The target is a bacterial helix-turn-helix domain-containing protein: MSVSENIEKWTNLKDVQEYLGVGRETLLQWISKRDMPAYKVGRRWMFKLSEVDEWIRSGGAADDTEKKGE

The starting antibody Fv, numbered sequentially along each chain: VH: EVQLVESGGGVVQPGGSLRLSCAASGFTNTDLDMHWVRQAPGKGLEWVSVIILDISLTYYADSVKGRFSISRDDSKNSLYLQMNSLRTEDTALYYCAKELDDDDDDSSYLDSGMGVWGQGTTVTVSS VL: QSVLTQPPSASGTPGQRVTISCSGSSSFRGFIFVNWYQQLPGTAPKLLIYSDNNRHSGVPDRFSGSKSGTSASLAISGLQSEDEADYYCAALGIRGRKVFGGGTKLTVL

The two are predicted to dock like this:
């Protein structure tokens, strides 16, 4: 299978909300405050899910207070 | 018809400050992103800054970060670039530009590009 | 060094077809929605092509854009003397930034 010939589809904000199970305001804060990978295309925020997944795996969404445990 | 007119350029010594203005006319949509782009004499285009109006975010080229500040006044339909701690390498023609506004309701098209440009205002930083 | 590479110059004679290339570096994740701008001498840039291959309003159909992988092209058919200008490709950067190529000076012989 020629995986390198496939073009990753663009994913809009609403679909990323469903994909991650989070609200719009959370995503906008992640874009602005936590460098979530996103692209501004005219009026829209668009995402590559592969980049979003990589950012998640690197701990980009994690709240530092989660480490306090007690 | 949308038009953009820059002003506020001039001659200033290194370390000085200038504030550029970009007045928009014929423009009724205030949620489209606006940019500053500069061009040093005999050189190419260099993106400087964007204001993302729907979430009030600003981003800057690394070469100007910490020294330049982009802002907008909706009541005056104007975009500003405050330039502090100017250096000789900031000498350039400064343009403001507005992102495309495509009123096509086909959501499968993703329009991206700076569709409206001003004439530019010249900034010269020399000792 | 721009992450978008253009030849510094190109030339043709009236009536010819000229192609200007734009290549993204292998590390540049934002080689998407390529734009082309024309800058006539002493004037502001003008958008020609947006989103890889769409002509902006008022642009003659002899201008066309294409993209394949990390390479994009602007083609000008039926070259005219008034096409002598600087041409810039541009692409989206992350979170609303823009990236320009170094520009190509087109001479009409």
């Amino acid at each position: 299978m020629s995986v390198s010939e496939n073009i990753e589809k663009w994913t809009n904000l609403k679909d990323v909300q469903e994909y991650l199970g989070v609200g719009r305001e959370t995503l906008l804060q992640w874009i602005s405050k936590r460098d979530m990978p996103a692209y501004k295309v005219g009026r829209r925020w668009m995402f590559k899910l592969s980049e979003v997944d990589e950012w998640i795996r690197s701990g980009g969404a994690a709240d530092d207070t989660e480490k306090k445990g007690e | 018809e949308v038009q953009l007119v820059e002003s506020g350029g001039g001659v200033v010594q290194p370390g000085g400050s200038l504030r550029l203005s970009c007045a928009a006319s014929g423009f009724t949509n205030t949620d489209l992103d606006m940019h500053w782009v500069r061009q040093a004499p005999g050189k190419g285009l260099e993106w400087v800054s964007v204001i993302i109006l729907d979430i009030s975010l600003t981003y800057y080229a690394d070469s100007v970060k910490g020294r330049f500040s982009i802002s907008r006044d909706d009541s005056k339909n104007s975009l500003y670039l405050q330039m502090n701690s100017l250096r000789t390498e900031d000498t350039a023609l400064y343009y403001c530009a507005k992102e495309l506004d495509d009123d096509d309701d086909d959501s499968s098209y993703l329009d991206s590009g700076m569709g409206v440009w001003g004439q530019g205002t010249t900034v010269t930083v020399s000792s | 060094q721009s992450v978008l590479t253009q030849p510094p110059s190109a030339s043709g004679t009236p009536g010819q077809r000229v192609t200007i290339s734009c290549s993204g570096s292998s590390s540049f994740r934002g080689f998407i929605f390529v734009n082309w701008y024309q800058q006539l001498p002493g004037t502001a840039p003008k958008l020609l092509i947006y989103s890889d291959n769409n002509r902006h309003s008022g642009v003659p159909d002899r201008f066309s854009g294409s993209k394949s992988g990390t390479s994009a092209s602007l083609a000008i058919s039926g070259l005219q003397s008034e096409d002598e200008a600087d041409y810039y490709c541009a692409a989206l950067g992350i979170r609303g930034r823009k990236v320009f190529g170094g520009g190509t000076k087109l001479t009409v012989l």

All structures and binding effects described here are computed, and none has been measured.

## Variant 1

Problem: What happens when we change VL arginine 29 to methionine?

Solution: The variant is a poorer predicted binder than the start. Arg29, in CDR-L1, forms a salt bridge with target Glu54, which uncharged methionine cannot do. The variant cannot be placed reliably, so that explanation is an inference.

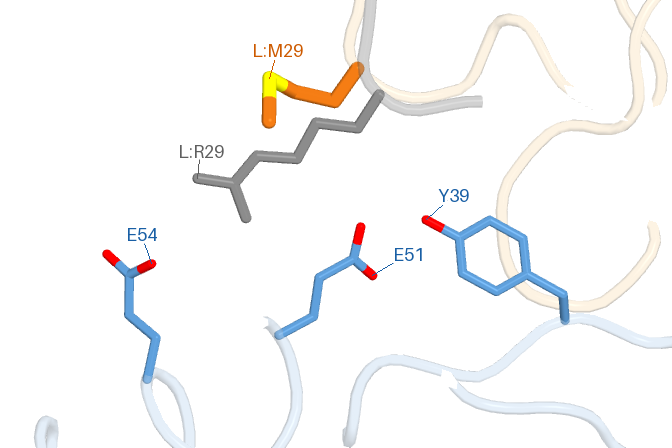
VL arginine 29 to methionine near target Tyr39, Glu51 and Glu54, with the old side chain gray, the new one orange and target residues blue. In every panel, a dashed line is a polar contact in that particular model; the text follows the consensus of the predictions, so the two can differ.

## Variant 2

Problem: How does VL phenylalanine 33 to tyrosine fare alongside VL isoleucine 94 to histidine?

Solution: The pair is predicted to be neutral. Tyr33 keeps the contacts with target Trp10 and Val41 and adds a hydrogen bond to Trp10. His94, in CDR-L3, still meets target Pro37 and adds hydrogen bonds to Tyr39 and Glu51. These bonds may only repay the cost of shedding water. The start remains the running best.

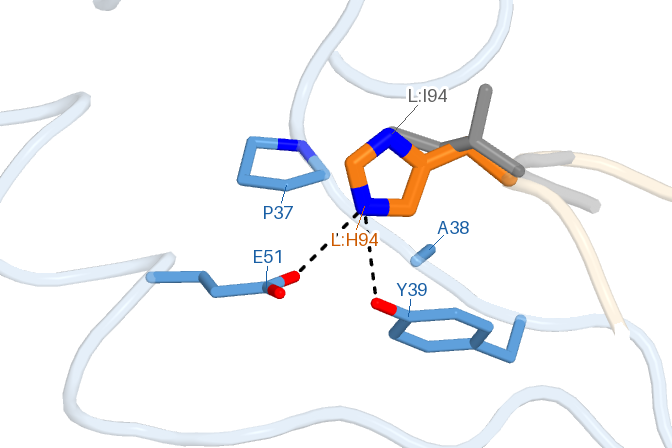
VL isoleucine 94 to histidine beside target Pro37, Tyr39 and Glu51.

## Variant 3

Problem: What about VH leucine 32 to arginine, VL phenylalanine 33 to leucine and VL arginine 95 to lysine?

Solution: This ranks worse, and its binding geometry is uncertain. VL Arg95 normally lies against target Ile31 and Trp45 while bonding to Asp35 and Met36, a network lysine would struggle to reproduce. The variant also removes a ring from target Trp10 and puts positive charge near target Arg43. Any of these could hurt.

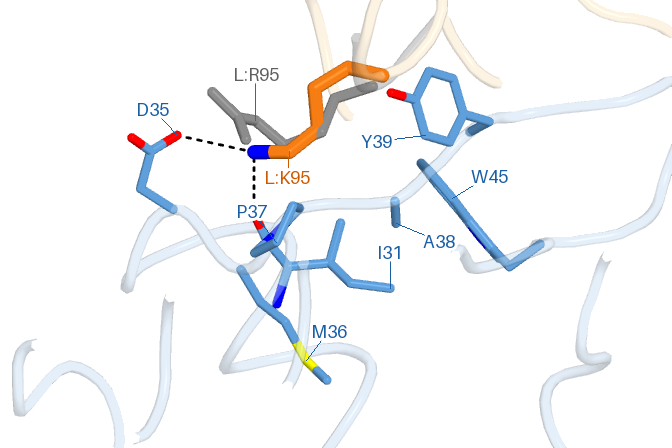
VL arginine 95 to lysine among target Ile31, Asp35, Met36 and Trp45.

## Variant 4

Problem: What does VL arginine 29 to isoleucine do?

Solution: It is predicted to impair binding, and no dependable structure emerges. Like methionine, isoleucine cannot pair with target Glu54, which suggests that a hydrophobic side chain is a poor match for this acidic patch.

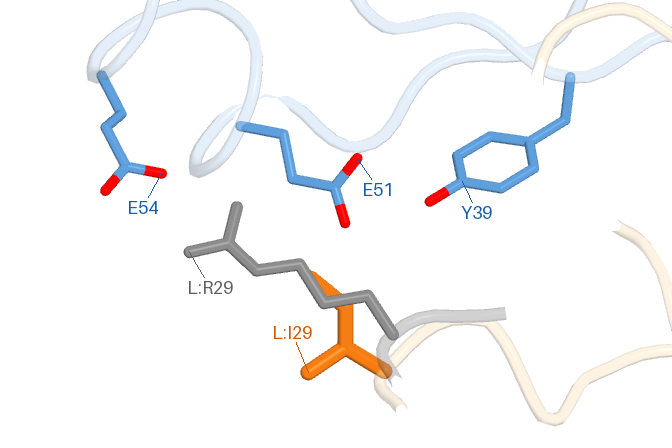
VL arginine 29 to isoleucine, overlaid on the earlier pose, near target Glu51 and Glu54.

## Variant 5

Problem: What follows from VL isoleucine 32 to arginine with VL glycine 96 to alanine?

Solution: The result is a far poorer predicted binder with an unresolved placement. Ile32 rests against target Trp10 and Tyr39, where arginine might be repelled by nearby Lys48. Gly96 only grazes target Lys40, but alanine could restrict the loop's backbone.

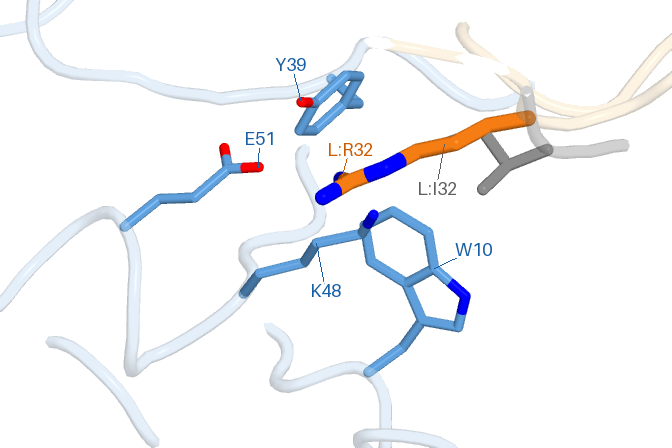
VL isoleucine 32 to arginine, overlaid on the earlier pose, near target Trp10, Tyr39 and Lys48.

## Variant 6

Problem: How do VH aspartate 54 to tyrosine and VH aspartate 101 to glutamate perform together?

Solution: They are predicted to be deleterious. The aspartates form salt bridges with target Lys40 and Arg43, respectively. Tyrosine removes one charge and glutamate shifts the other, but without a trustworthy structure the cause stays open.

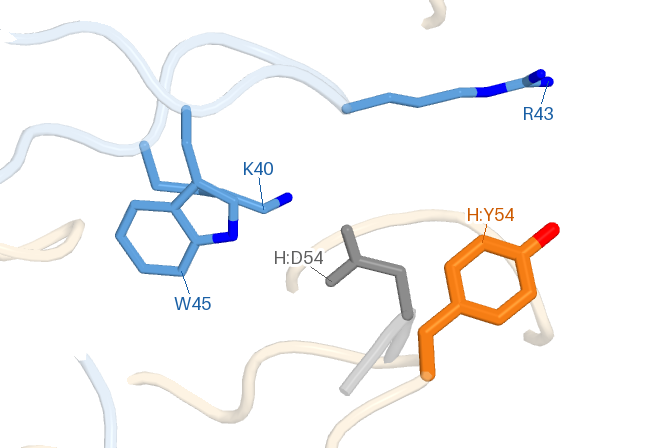
VH aspartate 54 to tyrosine near target Lys40, Arg43 and Trp45.

## Variant 7

Problem: What if we combine VH asparagine 29 to aspartate with VL phenylalanine 33 to asparagine?

Solution: The variant ranks worse and cannot be positioned with confidence. VH Asn29 only brushes target Arg43, whereas VL Phe33 covers target Trp10 and Val41. Losing that hydrophobic cover seems the likelier cause.

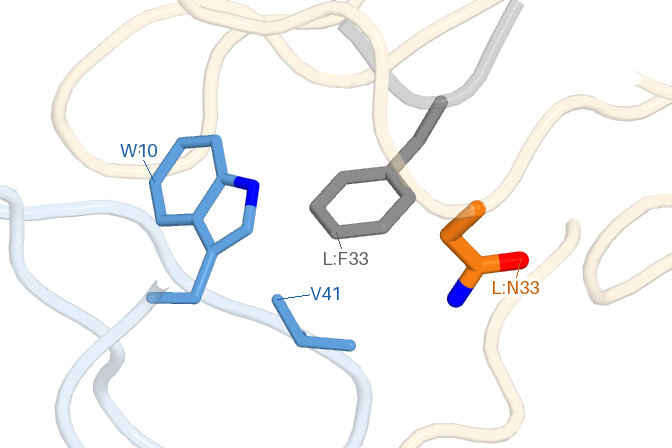
VL phenylalanine 33 to asparagine beside target Trp10 and Val41.

## Variant 8

Problem: What comes of VL isoleucine 32 to aspartate plus VL isoleucine 94 to leucine?

Solution: This is a better predicted binder and becomes the running best. Asp32 gives up target Tyr39 but hydrogen-bonds to Trp10, whose ring NH suits a carboxylate. Leu94 keeps target Pro37 and now reaches Tyr39, while VL Arg29 gains contact with target Glu51. The two substitutions may complement each other, and both carry forward.

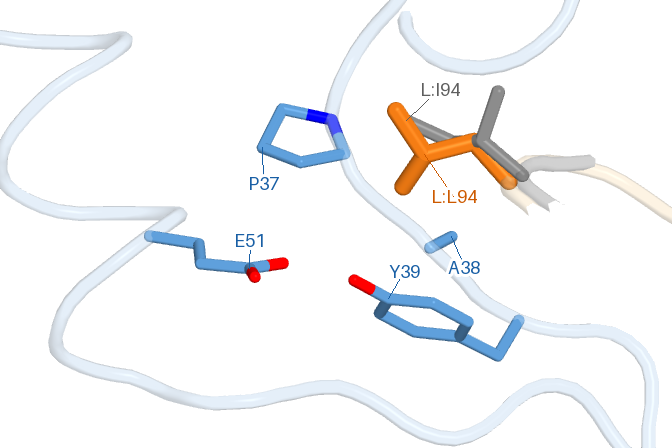
VL isoleucine 94 to leucine beside target Pro37 and Tyr39.

## Variant 9

Problem: What does VL phenylalanine 33 to tyrosine do on its own?

Solution: It is inferior to the running best by the score. The ring still meets target Trp10 and Val41, and VL Leu92 gains contact with both, so the contacts do not explain the drop. The hydroxyl lacks the hydrogen bond it made in variant 2 and may be costly to bury.

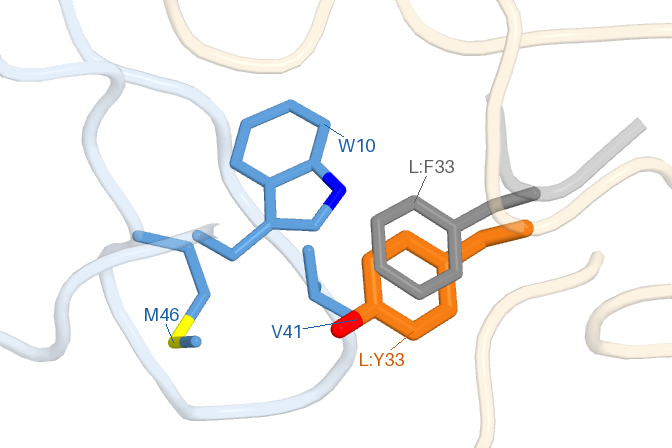
VL phenylalanine 33 to tyrosine beside target Trp10, Val41 and Met46.

## Variant 10

Problem: How does VH leucine 32 to isoleucine compare?

Solution: It ranks about level, so leucine stays. Both isomers lie against target Arg43, suggesting that this CDR-H1 contact tolerates a change in branching.

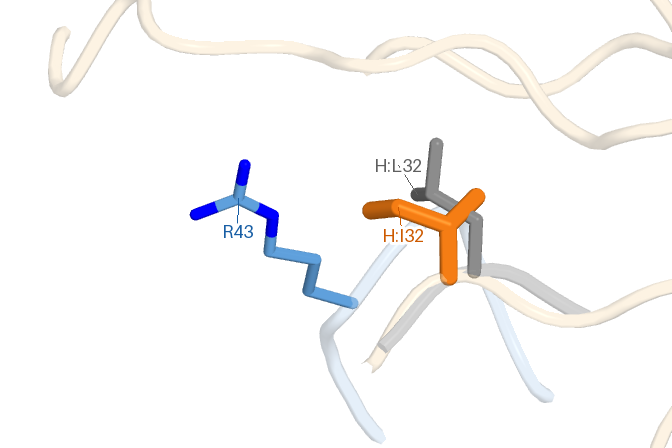
VH leucine 32 to isoleucine beside target Arg43.

## Variant 11

Problem: What about VH leucine 100 to isoleucine, VL aspartate 32 to asparagine and VL leucine 94 to proline?

Solution: The trio ranks far worse. VH position 100 has no lasting target contact either way. VL Asn32 loses the hydrogen bond to target Trp10, and VL Pro94 leaves target Pro37 and only skims Tyr39. VH Asp54 also loses a hydrogen bond to target Trp45. These losses plausibly add up.

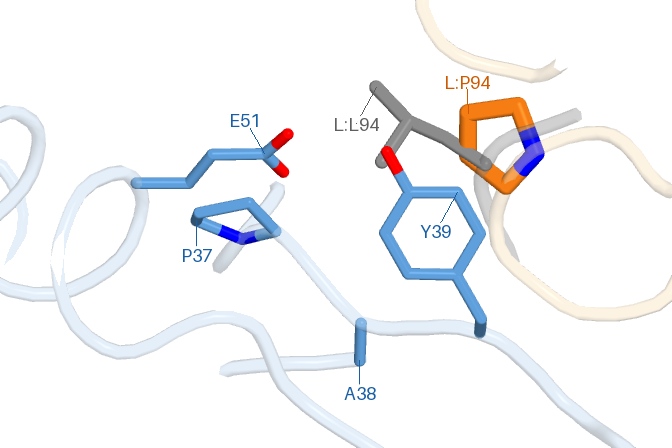
VL leucine 94 to proline near target Pro37, Ala38 and Tyr39.

## Variant 12

Problem: What results from VH aspartate 106 to glutamine, VL aspartate 32 to tyrosine and VL glycine 93 to valine?

Solution: The set is predicted to be neutral and is not kept. VL Tyr32 trades the hydrogen bond for broader contact with target Trp10, Tyr39 and Lys48, while VL Arg95 loses its salt bridge to target Asp35. Gains and losses may cancel. The other two positions contact the target faintly at most.

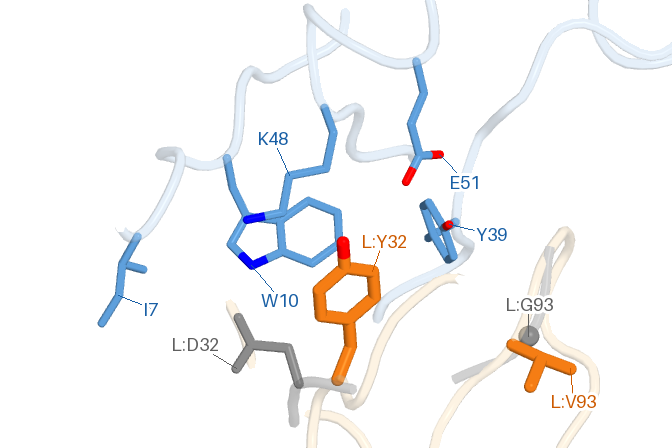
VL aspartate 32 to tyrosine and glycine 93 to valine near target Trp10, Tyr39 and Lys48.

## Variant 13

Problem: How do VH leucine 32 to phenylalanine, VL arginine 29 to lysine and VL phenylalanine 33 to tyrosine fare?

Solution: They are predicted to impair binding. VL Lys29 hydrogen-bonds to target Ser50 but loses the Glu54 salt bridge, so charge alone may not suffice. VH Phe32 hardly reaches target Arg43, and VH Ile55 loses target Leu28 and Trp45. VL Tyr33 keeps its contacts but already ranks worse alone, which leaves the cause unclear.

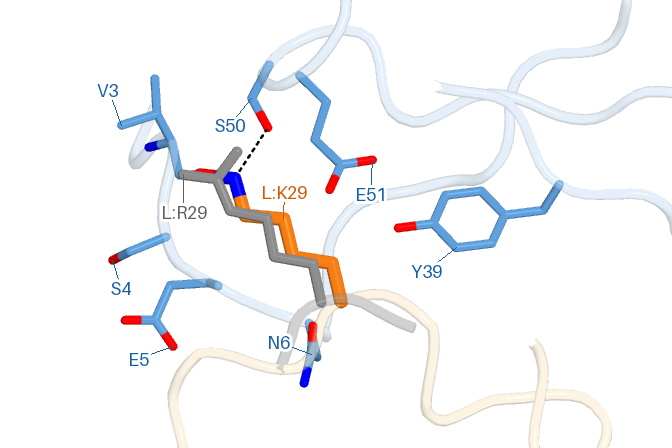
VL arginine 29 to lysine near target Ser50 and Glu51.

## Variant 14

Problem: What is the effect of VL phenylalanine 33 to tryptophan with VL leucine 94 to phenylalanine?

Solution: The variant is a poorer predicted binder. Both side chains keep their partners, with Trp33 adding target Met46 and Phe94 adding target Glu51. The contacts do not account for the decline, though the larger rings may crowd the interface.

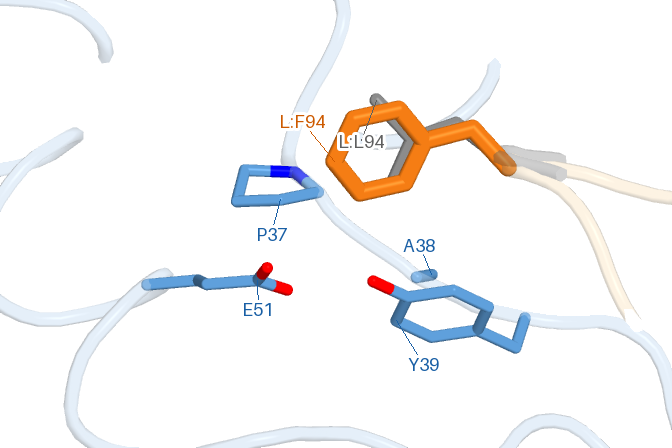
VL leucine 94 to phenylalanine beside target Pro37, Tyr39 and Glu51.

## Variant 15

Problem: What about VH aspartate 101 to proline, VL aspartate 32 to glutamate and VL glycine 93 to threonine?

Solution: This ranks worse. VL Glu32 reaches target Lys48 for a salt bridge but loses the Trp10 hydrogen bond. VH Pro101 gives up the salt bridge to target Arg43 and may stiffen CDR-H3. VL Thr93, like glycine, only grazes target Tyr39, and VL Leu92 loses that contact. The new ion pair apparently cannot compensate.

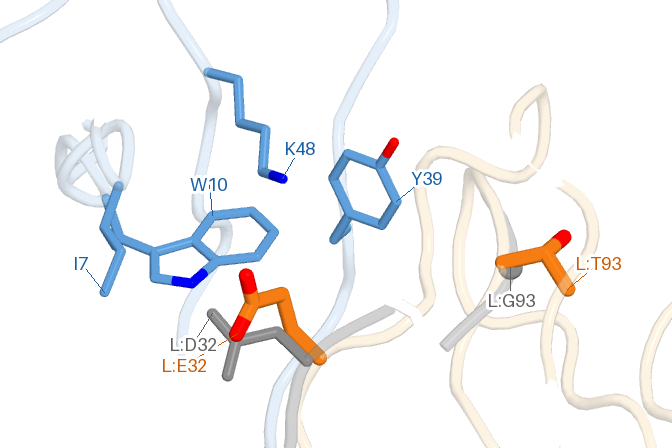
VL aspartate 32 to glutamate and glycine 93 to threonine near target Trp10, Tyr39 and Lys48.

## Variant 16

Problem: What happens with VH aspartate 101 to tryptophan?

Solution: It is predicted to improve binding and joins the running best. Trp101 only lightly touches target Gly42 and Arg43, but VH Asp102 takes over the Arg43 salt bridge. VH Ser107 and Tyr109 also gain backbone hydrogen bonds to target Arg44. The benefit therefore seems indirect, arising from a rearranged CDR-H3.

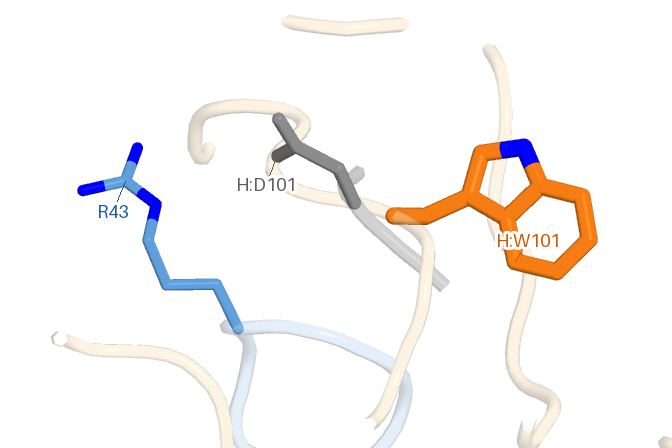
VH aspartate 101 to tryptophan beside target Arg43.

## Variant 17

Problem: How do VH aspartate 54 to glutamate, leucine 57 to alanine and aspartate 111 to lysine perform together?

Solution: The variant is superior by the score, and all three are kept. In the previous running best, VH Asp54 only brushes target Lys40 and Arg43. The longer Glu54 forms a salt bridge with target Arg24 and a hydrogen bond to Trp45. VH Ala57 largely releases target Ser32, which VH Ile55 picks up, and VH Lys111 preserves the backbone hydrogen bond to target Gly42.

VL Arg29 regains its salt bridge to target Glu54, although the CDR-H3 bonds gained in variant 16 disappear. Glutamate's reach is a plausible contributor, but no variant isolates it.

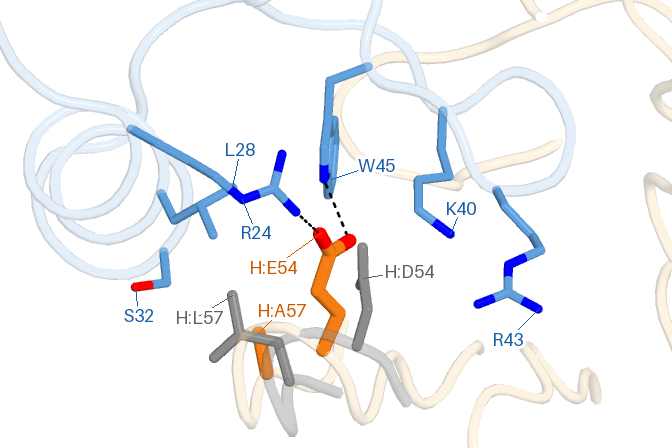
VH aspartate 54 to glutamate and leucine 57 to alanine near target Arg24, Ser32 and Trp45.

## The overall best

Variant 17 ranks far better than the start, and its interface is predicted with confidence. It carries VH Glu54, Ala57, Trp101 and Lys111, plus VL Asp32 and Leu94.

Its sequence is: VH: EVQLVESGGGVVQPGGSLRLSCAASGFTNTDLDMHWVRQAPGKGLEWVSVIILEISATYYADSVKGRFSISRDDSKNSLYLQMNSLRTEDTALYYCAKELWDDDDDSSYLKSGMGVWGQGTTVTVSS VL: QSVLTQPPSASGTPGQRVTISCSGSSSFRGFDFVNWYQQLPGTAPKLLIYSDNNRHSGVPDRFSGSKSGTSASLAISGLQSEDEADYYCAALGLRGRKVFGGGTKLTVL

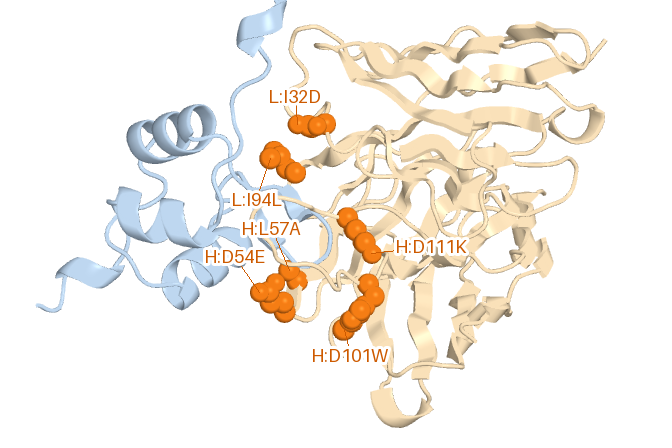
The final complex, with the target pale blue, the binder pale orange and substituted side chains as orange spheres.

## What this target wants

The predictions favor moderately sized hydrophobic side chains over the target's nonpolar patches. VL Phe33 and Leu92 cover target Trp10 and Val41, VL Leu94 meets target Pro37 and Tyr39, and VH Ile52 and Ile55 lie against target Trp45. VH Leu110 adds contact with target Val41 and Met46.

Around these, they favor polar groups with the right reach. VL Arg29 pairs with target Glu51 and Glu54, VL Arg95 bonds to the target loop at Asp35, and VL Asp32 accepts a hydrogen bond from target Trp10. VH Asp31, Asp33 and Glu54 answer target Arg43, Lys40 and Arg24, respectively. VH position 101 does better with tryptophan than with aspartate.

The predictions argue against replacing VL Arg29 or Phe33. Variants with arginine at VL 32, proline or phenylalanine at VL 94, or lysine at VL 95 also rank worse, though always alongside other substitutions. Extra contacts alone are an unreliable guide to better predicted binding.